Researcher: The target is bacterial 2-C-methyl-D-erythritol 2,4-cyclodiphosphate synthase: MRIGTGYDVHRLTEDRKLILGGVEIPYEKGLLGHSDADVLLHAIMDALLGAAALGDIGRHFPDTDEAYKGASSMKLLERVGELVARELYVISNIDATVIAQRPKLAPYIEEMRDNVAGALGIRKDQVNIKATTEEGLGFTGSGQGIAAQAAACLETIANYSYEPRLEQERESGGPGCASCSGCPRQSGQ

The starting design is a 63-residue minibinder: SEREIETITALILFVRRLYAPGKPEDAEKQRQALRLLKQVVARYQNGEDITELVAQFNAVAAQ

Modelled complex:
Amino acid sequence: MRIGTGYDVHRLTEDRKLILGGVEIPYEKGLLGHSDADVLLHAIMDALLGAAALGDIGRHFPDTDEAYKGASSMKLLERVGELVARELYVISNIDATVIAQRPKLAPYIEEMRDNVAGALGIRKDQVNIKATTEEGLGFTGSGQGIAAQAAACLETIANYSYEPRLEQERESGGPGCASCSGCPRQSGQ
Amino acid sequence: SEREIETITALILFVRRLYAPGKPEDAEKQRQALRLLKQVVARYQNGEDITELVAQFNAVAAQ
């Protein structure tokens, strides 16, 4: 088992699109940066690279690398997934937090999870994304910027033994786990 | 070698897609593909030839 963490922050400014987790979110401001400034994906990429001991985004995607010039952060995330696999690791799970006072992010979380899981070729239940405020405090609470933090867990191929979560978590029994009546797919968590 | 790493990387990425959201594949196919991948990696790390195991993996993947 290997663990990495990532943290990134970008200033909110006028005349920019707000893109988080590959989702364009309607808002009057967007994040300032050279790329699409997707602070959530940047935090996730640094967590993955950190877990693999591969450094950070800046080492792998310098401005002089023509192969990724103008590429979206989602495209870079796909490449990070490949770099991790080249080290003979598999992704166990990802947990990330977006720290933003506004806009409300809850309506977009599921699409962010789908986008990250799709880019990395993993299941949605391996990706958790949360949003929180800072109670009006600091640069995120005053609406000056958005931050994100992430953690990633990698396994070696030899130790990888992932089983469907539903069986392991629902073996406690009880009629409430009969998904045919209450949950047509997952329980909606 | 670099070619072998590129091959193994492709197999890892393929196995991740078998576990990705979407159509549930045969659970036995998924287990067999992962089992073969583990054998490929073990042989590679021991400096052994992987060609036959990669071919077996591809046959499972192709169904």
């Amino acid at each position: 088992m290997r663990i990495g963490t990532g943290y990134d922050v970008h200033r909110l400014t006028e005349d920019r699109k707000l893109i988080l987790g590959g989702v364009e979110i309607p808002y009057e401001k967007g994040l300032l940066g050279h790329s699409d400034a997707d602070v959530l994906l940047h935090a996730i990429m640094d967590a993955l690279l950190g877990a693999a001991a591969l450094g950070d985004i800046g080492r792998h995607f310098p401005d002089t690398d023509e192969a990724y010039k103008g590429a979206s952060s989602m495209k870079l995330l796909e490449r990070v997934g490949e770099l991790v696999a080249r080290e003979l690791y598999v992704i166990s799970n990802i947990d990330a937090t977006v720290i933003a006072q506004r806009p409300k992010l809850a309506p977009y979380i599921e699409e962010m999870r789908d986008n990250v899981a799709g880019a990395l070729g993993i299941r949605k239940d391996q990706v958790n994304i949360k949003a929180t405020t800072e109670e009006g405090l600091g640069f995120t609470g005053s609406g000056q910027g958005i931050a994100a933090q992430a953690a990633a867990c990698l396994e070696t191929i030899a130790n990888y033994s992932y089983e469907p979560r539903l069986e392991q978590e629902r073996e406690s029994g009880g009629p409430g786990c009969a998904s045919c009546s209450g949950c047509p797919r997952q329980s909606g968590q | 070698s670099e070619r072998e790493i590129e091959t193994i990387t492709a197999l890892i990425l393929f196995v991740r897609r078998l576990y990705a959201p979407g159509k549930p594949e045969d659970a036995e196919k998924q287990r067999q593909a992962l089992r073969l991948l583990k054998q490929v990696v073990a042989r590679y790390q021991n400096g052994e030839d992987i060609t036959e195991l990669v071919a077996q993996f591809n046959a499972v993947a192709a169904q």

Where does it sit?

Modeller: Its first two helices lie across a surface that includes target A85, R86, L88, I157 and Y160. All structures and outcomes here are computed, with predicted interfaces scored rather than measured. Each candidate alters the parent, the best design so far.

Researcher: What does R17→K + L37→Q do?

Modeller: It gives a predicted loss. In the parent, R17 on helix 1 grazes target G118 and G121, while L37 on helix 2 rests against target I157. The candidate has no reliable placement. Polar glutamine may suit that hydrophobic contact poorly, but either change could be responsible.

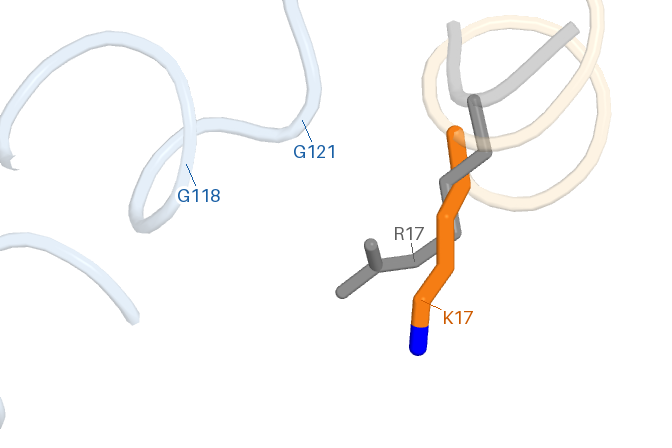
R17→K is overlaid on the parent's pose near target G118 and G121, with the old side chain gray, the new orange and target residues blue. These views use one predicted model apiece and draw its polar contacts as dashes; some don't hold up in repeat predictions, and the text doesn't count them.

Researcher: And A20→G?

Modeller: The score is essentially unchanged, so the parent stays. Alanine and glycine both just brush target G121 and I122 from helix 1, suggesting the methyl group adds little here.

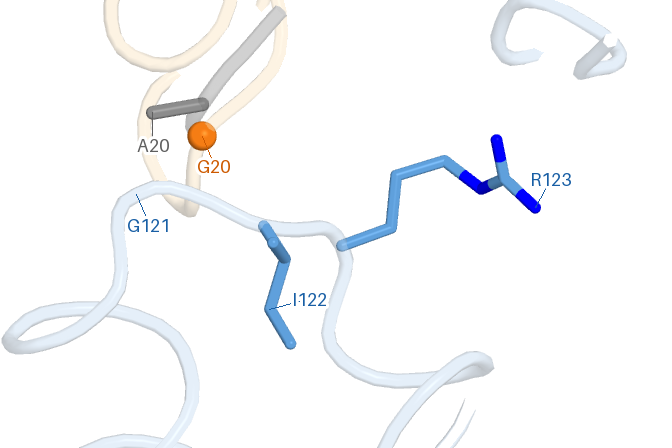
A20→G is shown beside target G121, I122 and R123.

Researcher: What about Y19→I + Q30→R?

Modeller: A large predicted gain, and both changes carry forward. On helix 1, Y19 only skims target R123 and Y162, whereas isoleucine packs against target Y160 and Y162. On helix 2, Q30 has no lasting contact, but arginine lies against target Y162, hydrogen-bonds to it and forms a salt bridge with target E167. Binder A20, K38 and Q45 also gain packing. A compact hydrophobic group against aromatic rings and a complementary charge could both help.

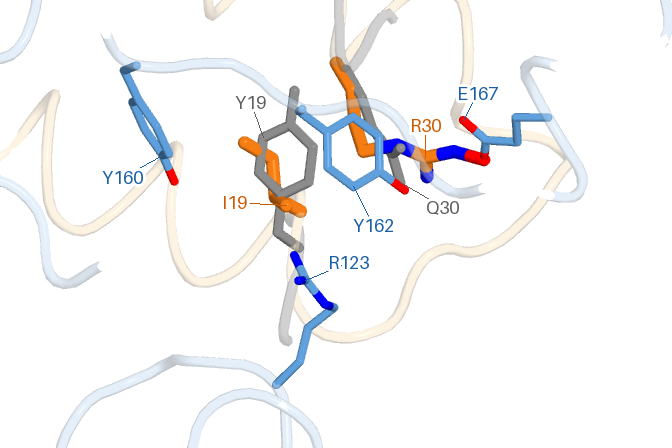
Y19→I + Q30→R appears with target R123, Y160, Y162 and E167.

Researcher: How does E2→Q + L13→R fare?

Modeller: It is far inferior by the score, with an uncertain pose. Both positions are on helix 1. Glutamine lacks the charge behind E2's salt bridge with target R86, and arginine puts a long, positive side chain where L13 lightly meets target E82 and A85. Either might disturb the fit.

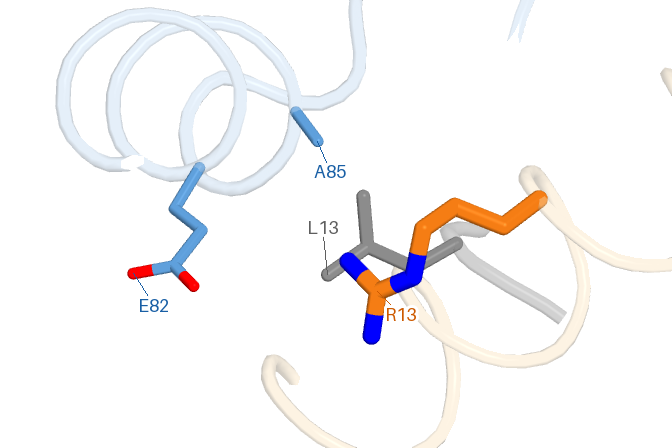
L13→R is drawn with target E82 and A85.

Researcher: And R16→G + A20→G + K38→F?

Modeller: That brings a large predicted loss and no dependable pose. The parent's R16 hydrogen-bonds to target L120's backbone, A20 now packs against target I122 and R123, and K38 lies along target Y160 and bonds to its backbone. The replacement side chains cannot donate hydrogen bonds, and two glycines may loosen helix 1.

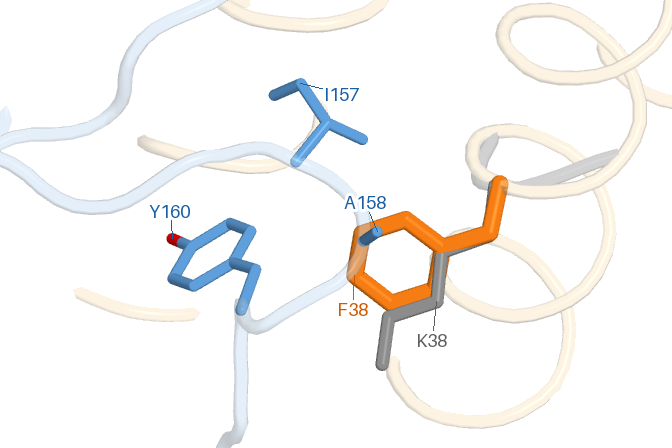
K38→F is overlaid on the parent's pose beside target I157, A158 and Y160.

Researcher: What comes of I5→E + R30→W + R31→F?

Modeller: By the score it is far inferior, and it cannot be placed confidently. The parent's I5 packs against target R86, R30 engages target Y162 and E167, and R31 has no steady partner. Losing hydrophobic packing on helix 1 or positive charge on helix 2 could explain it.

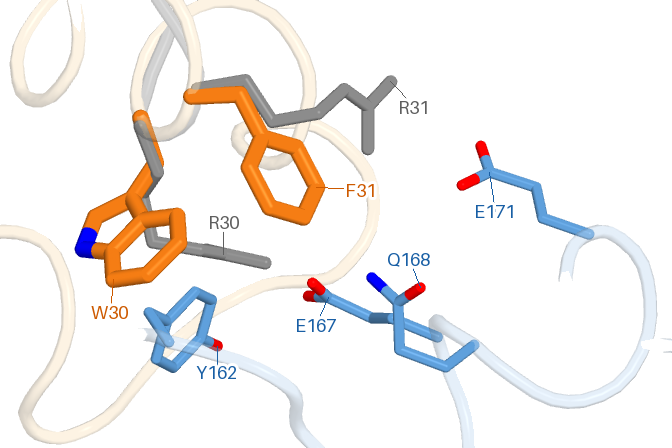
R30→W + R31→F is overlaid on the parent's pose near target Y162, E167, Q168 and E171.

Researcher: And P21→A + E25→G + A33→V?

Modeller: This candidate is superior by the score and becomes the parent. The positions, in helix 1, the loop and helix 2 respectively, make no steady target contact before or after. Binder R16 gains packing against target I122, but the contacts do not otherwise explain the gain.

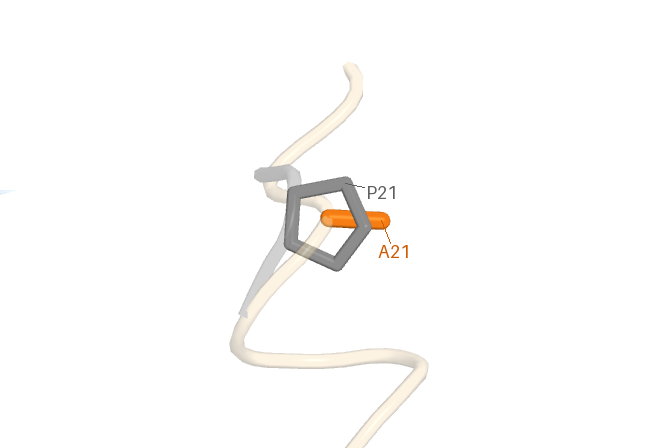
P21→A is shown with no target residue near enough to draw.

Researcher: What about E2→G + R17→L + L34→V?

Modeller: The predicted loss is large. Glycine gives up the salt bridge with target R86. Leucine keeps R17's packing against target G121 but loses the hydrogen bond it now makes to target G118's backbone. On helix 2, V34 retains target Y160 and adds Y162, while binder R16 loses its packing with target I122. The missing polar contacts are plausible causes.

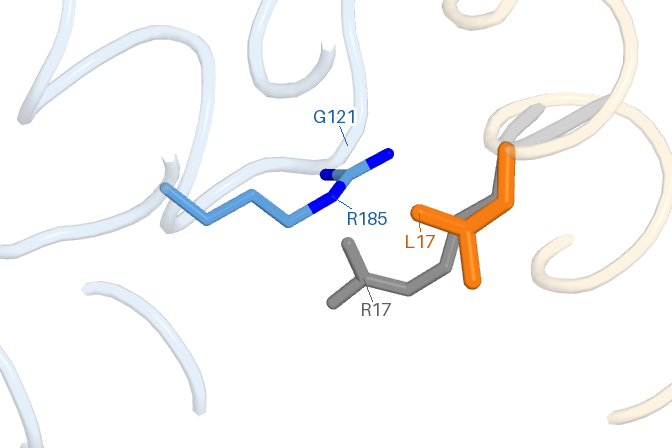
R17→L is shown near target G121 and R185, with the parent laid onto the new pose.

Researcher: How about E6→Q + T9→D + Y44→I?

Modeller: It is far inferior by the score, leaving the pose unresolved. In the parent, E6 grazes target R86, T9 sits against target A85 and R86, and Y44 on helix 2 covers target L88. Aspartate may be costly to bury, and isoleucine may lack tyrosine's reach.

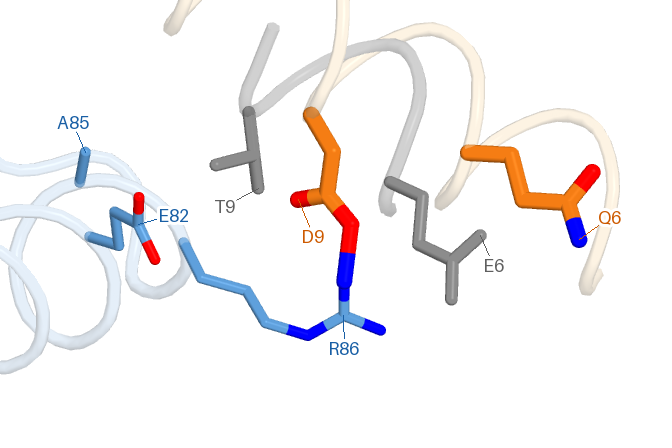
T9→D + E6→Q appears beside target E82, A85 and R86.

Researcher: And T9→W + V15→M + R17→L?

Modeller: A large predicted loss follows, with no trustworthy placement. All three lie on helix 1. Tryptophan may crowd target A85 and R86, and leucine cannot keep R17's bond to target G118. V15 only brushes target Y160, so methionine's part is unclear.

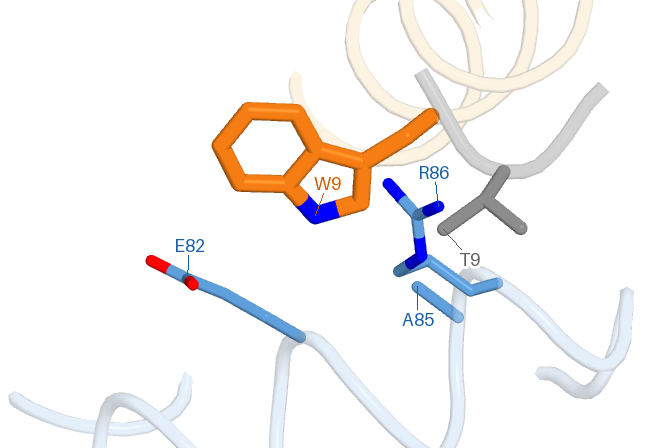
T9→W is drawn with target E82, A85 and R86.

Researcher: What does E6→L + R17→K do?

Modeller: It is inferior by the score. Position 6 skims target R86 either way. Lysine keeps the positive charge but loses the bond to target G118 and most contact with G121, suggesting that arginine's longer reach and branched tip matter.

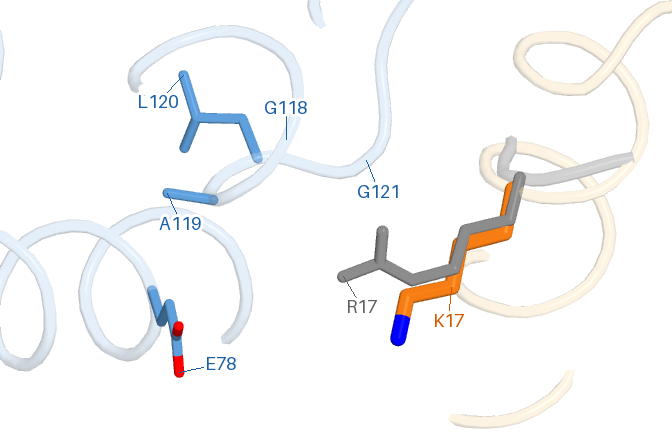
R17→K is shown with target E78, G118, A119, L120 and G121.

Researcher: And R16→Q?

Modeller: That yields a large predicted gain and a new parent. Arginine bonds to target L120's backbone and packs against G121 and I122. Glutamine instead rests on target V90 and bonds to the backbone of target I91. Binder L13 gains packing with target E82, while binder R30 loses its hydrogen bond to target Y162. The shorter, neutral amide probably fits better against this target strand.

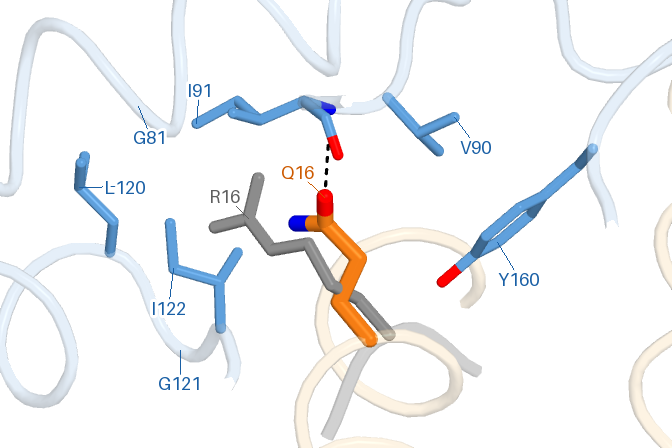
R16→Q appears among target V90, I91, L120, G121 and I122.

Researcher: What about R17→Q + R30→L + K38→L?

Modeller: It is far inferior by the score, and no convincing pose emerges. The parent's R30 now only grazes target Y162, but R17 bonds to target G118, and K38 bonds to the backbones of target A158 and Y160 while packing against I157 and Y160. Replacing those two donors may be the main cost.

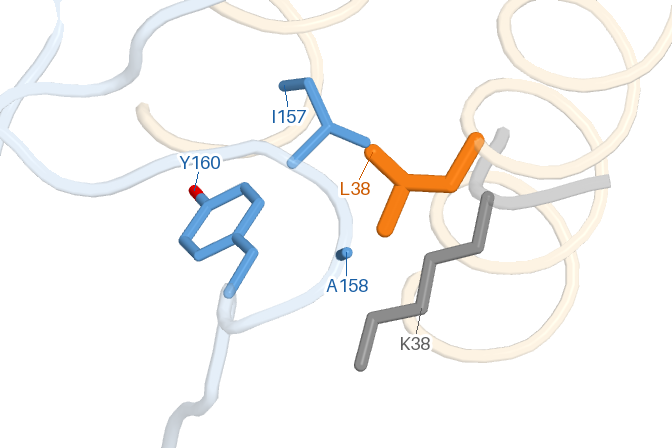
K38→L is overlaid on the parent's pose near target I157, A158 and Y160.

Researcher: How does Q16→M + I19→Y + R31→Q compare?

Modeller: It shows a predicted loss. Methionine still meets target V90 but cannot replace the bond to I91. Tyrosine keeps target Y162 but loses Y160, and glutamine drops the salt bridge R31 now makes with target E167. Binder L34 and K38 also lose packing against those target tyrosines, so the cost may be shared.

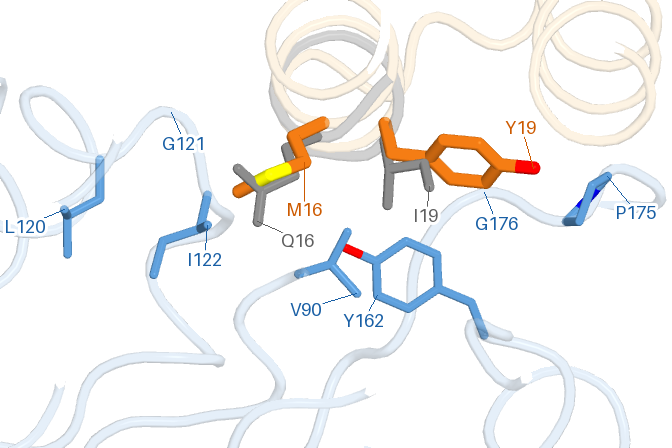
Q16→M + I19→Y is drawn with target residues including V90, L120, G121, I122 and Y162.

Researcher: And N46→R?

Modeller: The score stays about level, and the parent is retained. Neither side chain at this helix 2 position steadily touches the target, though binder I5 picks up packing with target L88.

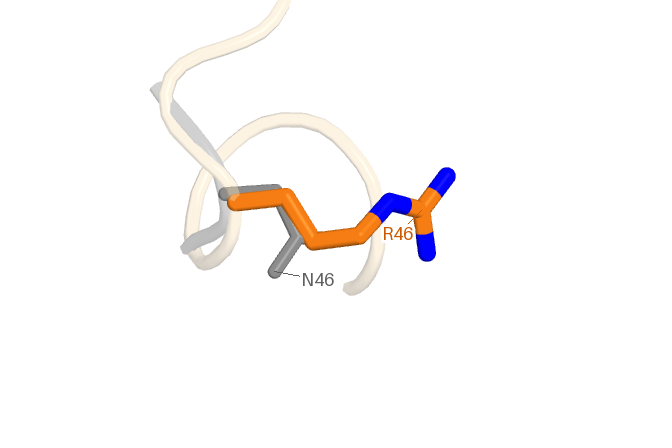
N46→R is shown with no target residue close enough to include.

Researcher: What comes of E6→Q + Q16→D + R30→Q?

Modeller: The candidate is inferior by the score. Positions 6 and 30 touch the target only lightly before and after. Aspartate hydrogen-bonds to target Y160 instead of engaging V90 and I91, and binder L13 loses packing with target E82. Its charged side chain cannot donate a hydrogen bond as glutamine can, which may explain the shift.

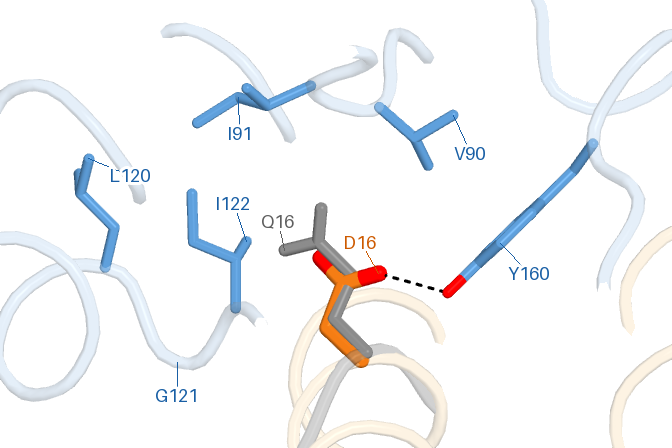
Q16→D appears with target residues including V90, I91 and Y160.

Researcher: Which design is best overall?

Modeller: The one carrying R16→Q + Y19→I + P21→A + E25→G + Q30→R + A33→V. It is far superior to the start by the score, with a confidently predicted interface: SEREIETITALILFVQRLIAAGKPGDAEKRRQVLRLLKQVVARYQNGEDITELVAQFNAVAAQ

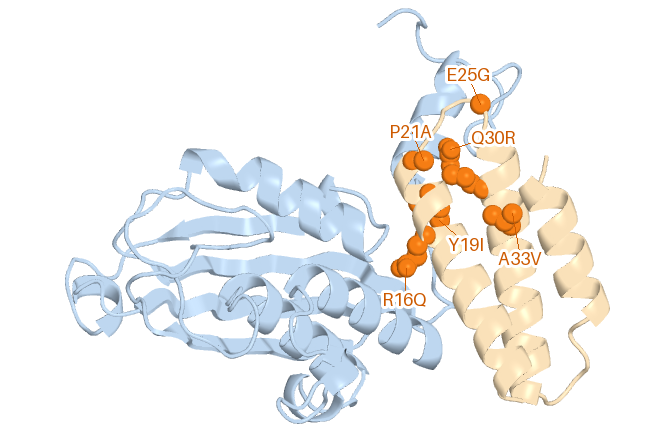
The final complex shows the target in pale blue and the binder in pale orange, with changed side chains as orange spheres.

Researcher: What does this target want from a binder?

Modeller: The predictions favor hydrogen bonds to its backbone: binder Q16 to target I91, R17 to G118, and K38 to A158 and Y160. Around these they favor hydrophobic packing, with binder I19 and L34 against target Y160 and Y162, binder I12, L37 and V41 against target I157, and binder Y44 against target L88. Binder I5 and the small T9 pack against target R86, which also pairs with acidic binder E2, while basic binder R31 pairs with target E167.

They disfavor shortening R17, putting bulk or charge at binder position 9, and removing the backbone bonds or salt bridges. Those cautions come from combined changes, so they are less certain than the preference for glutamine over arginine at 16, the only gain isolated to one change.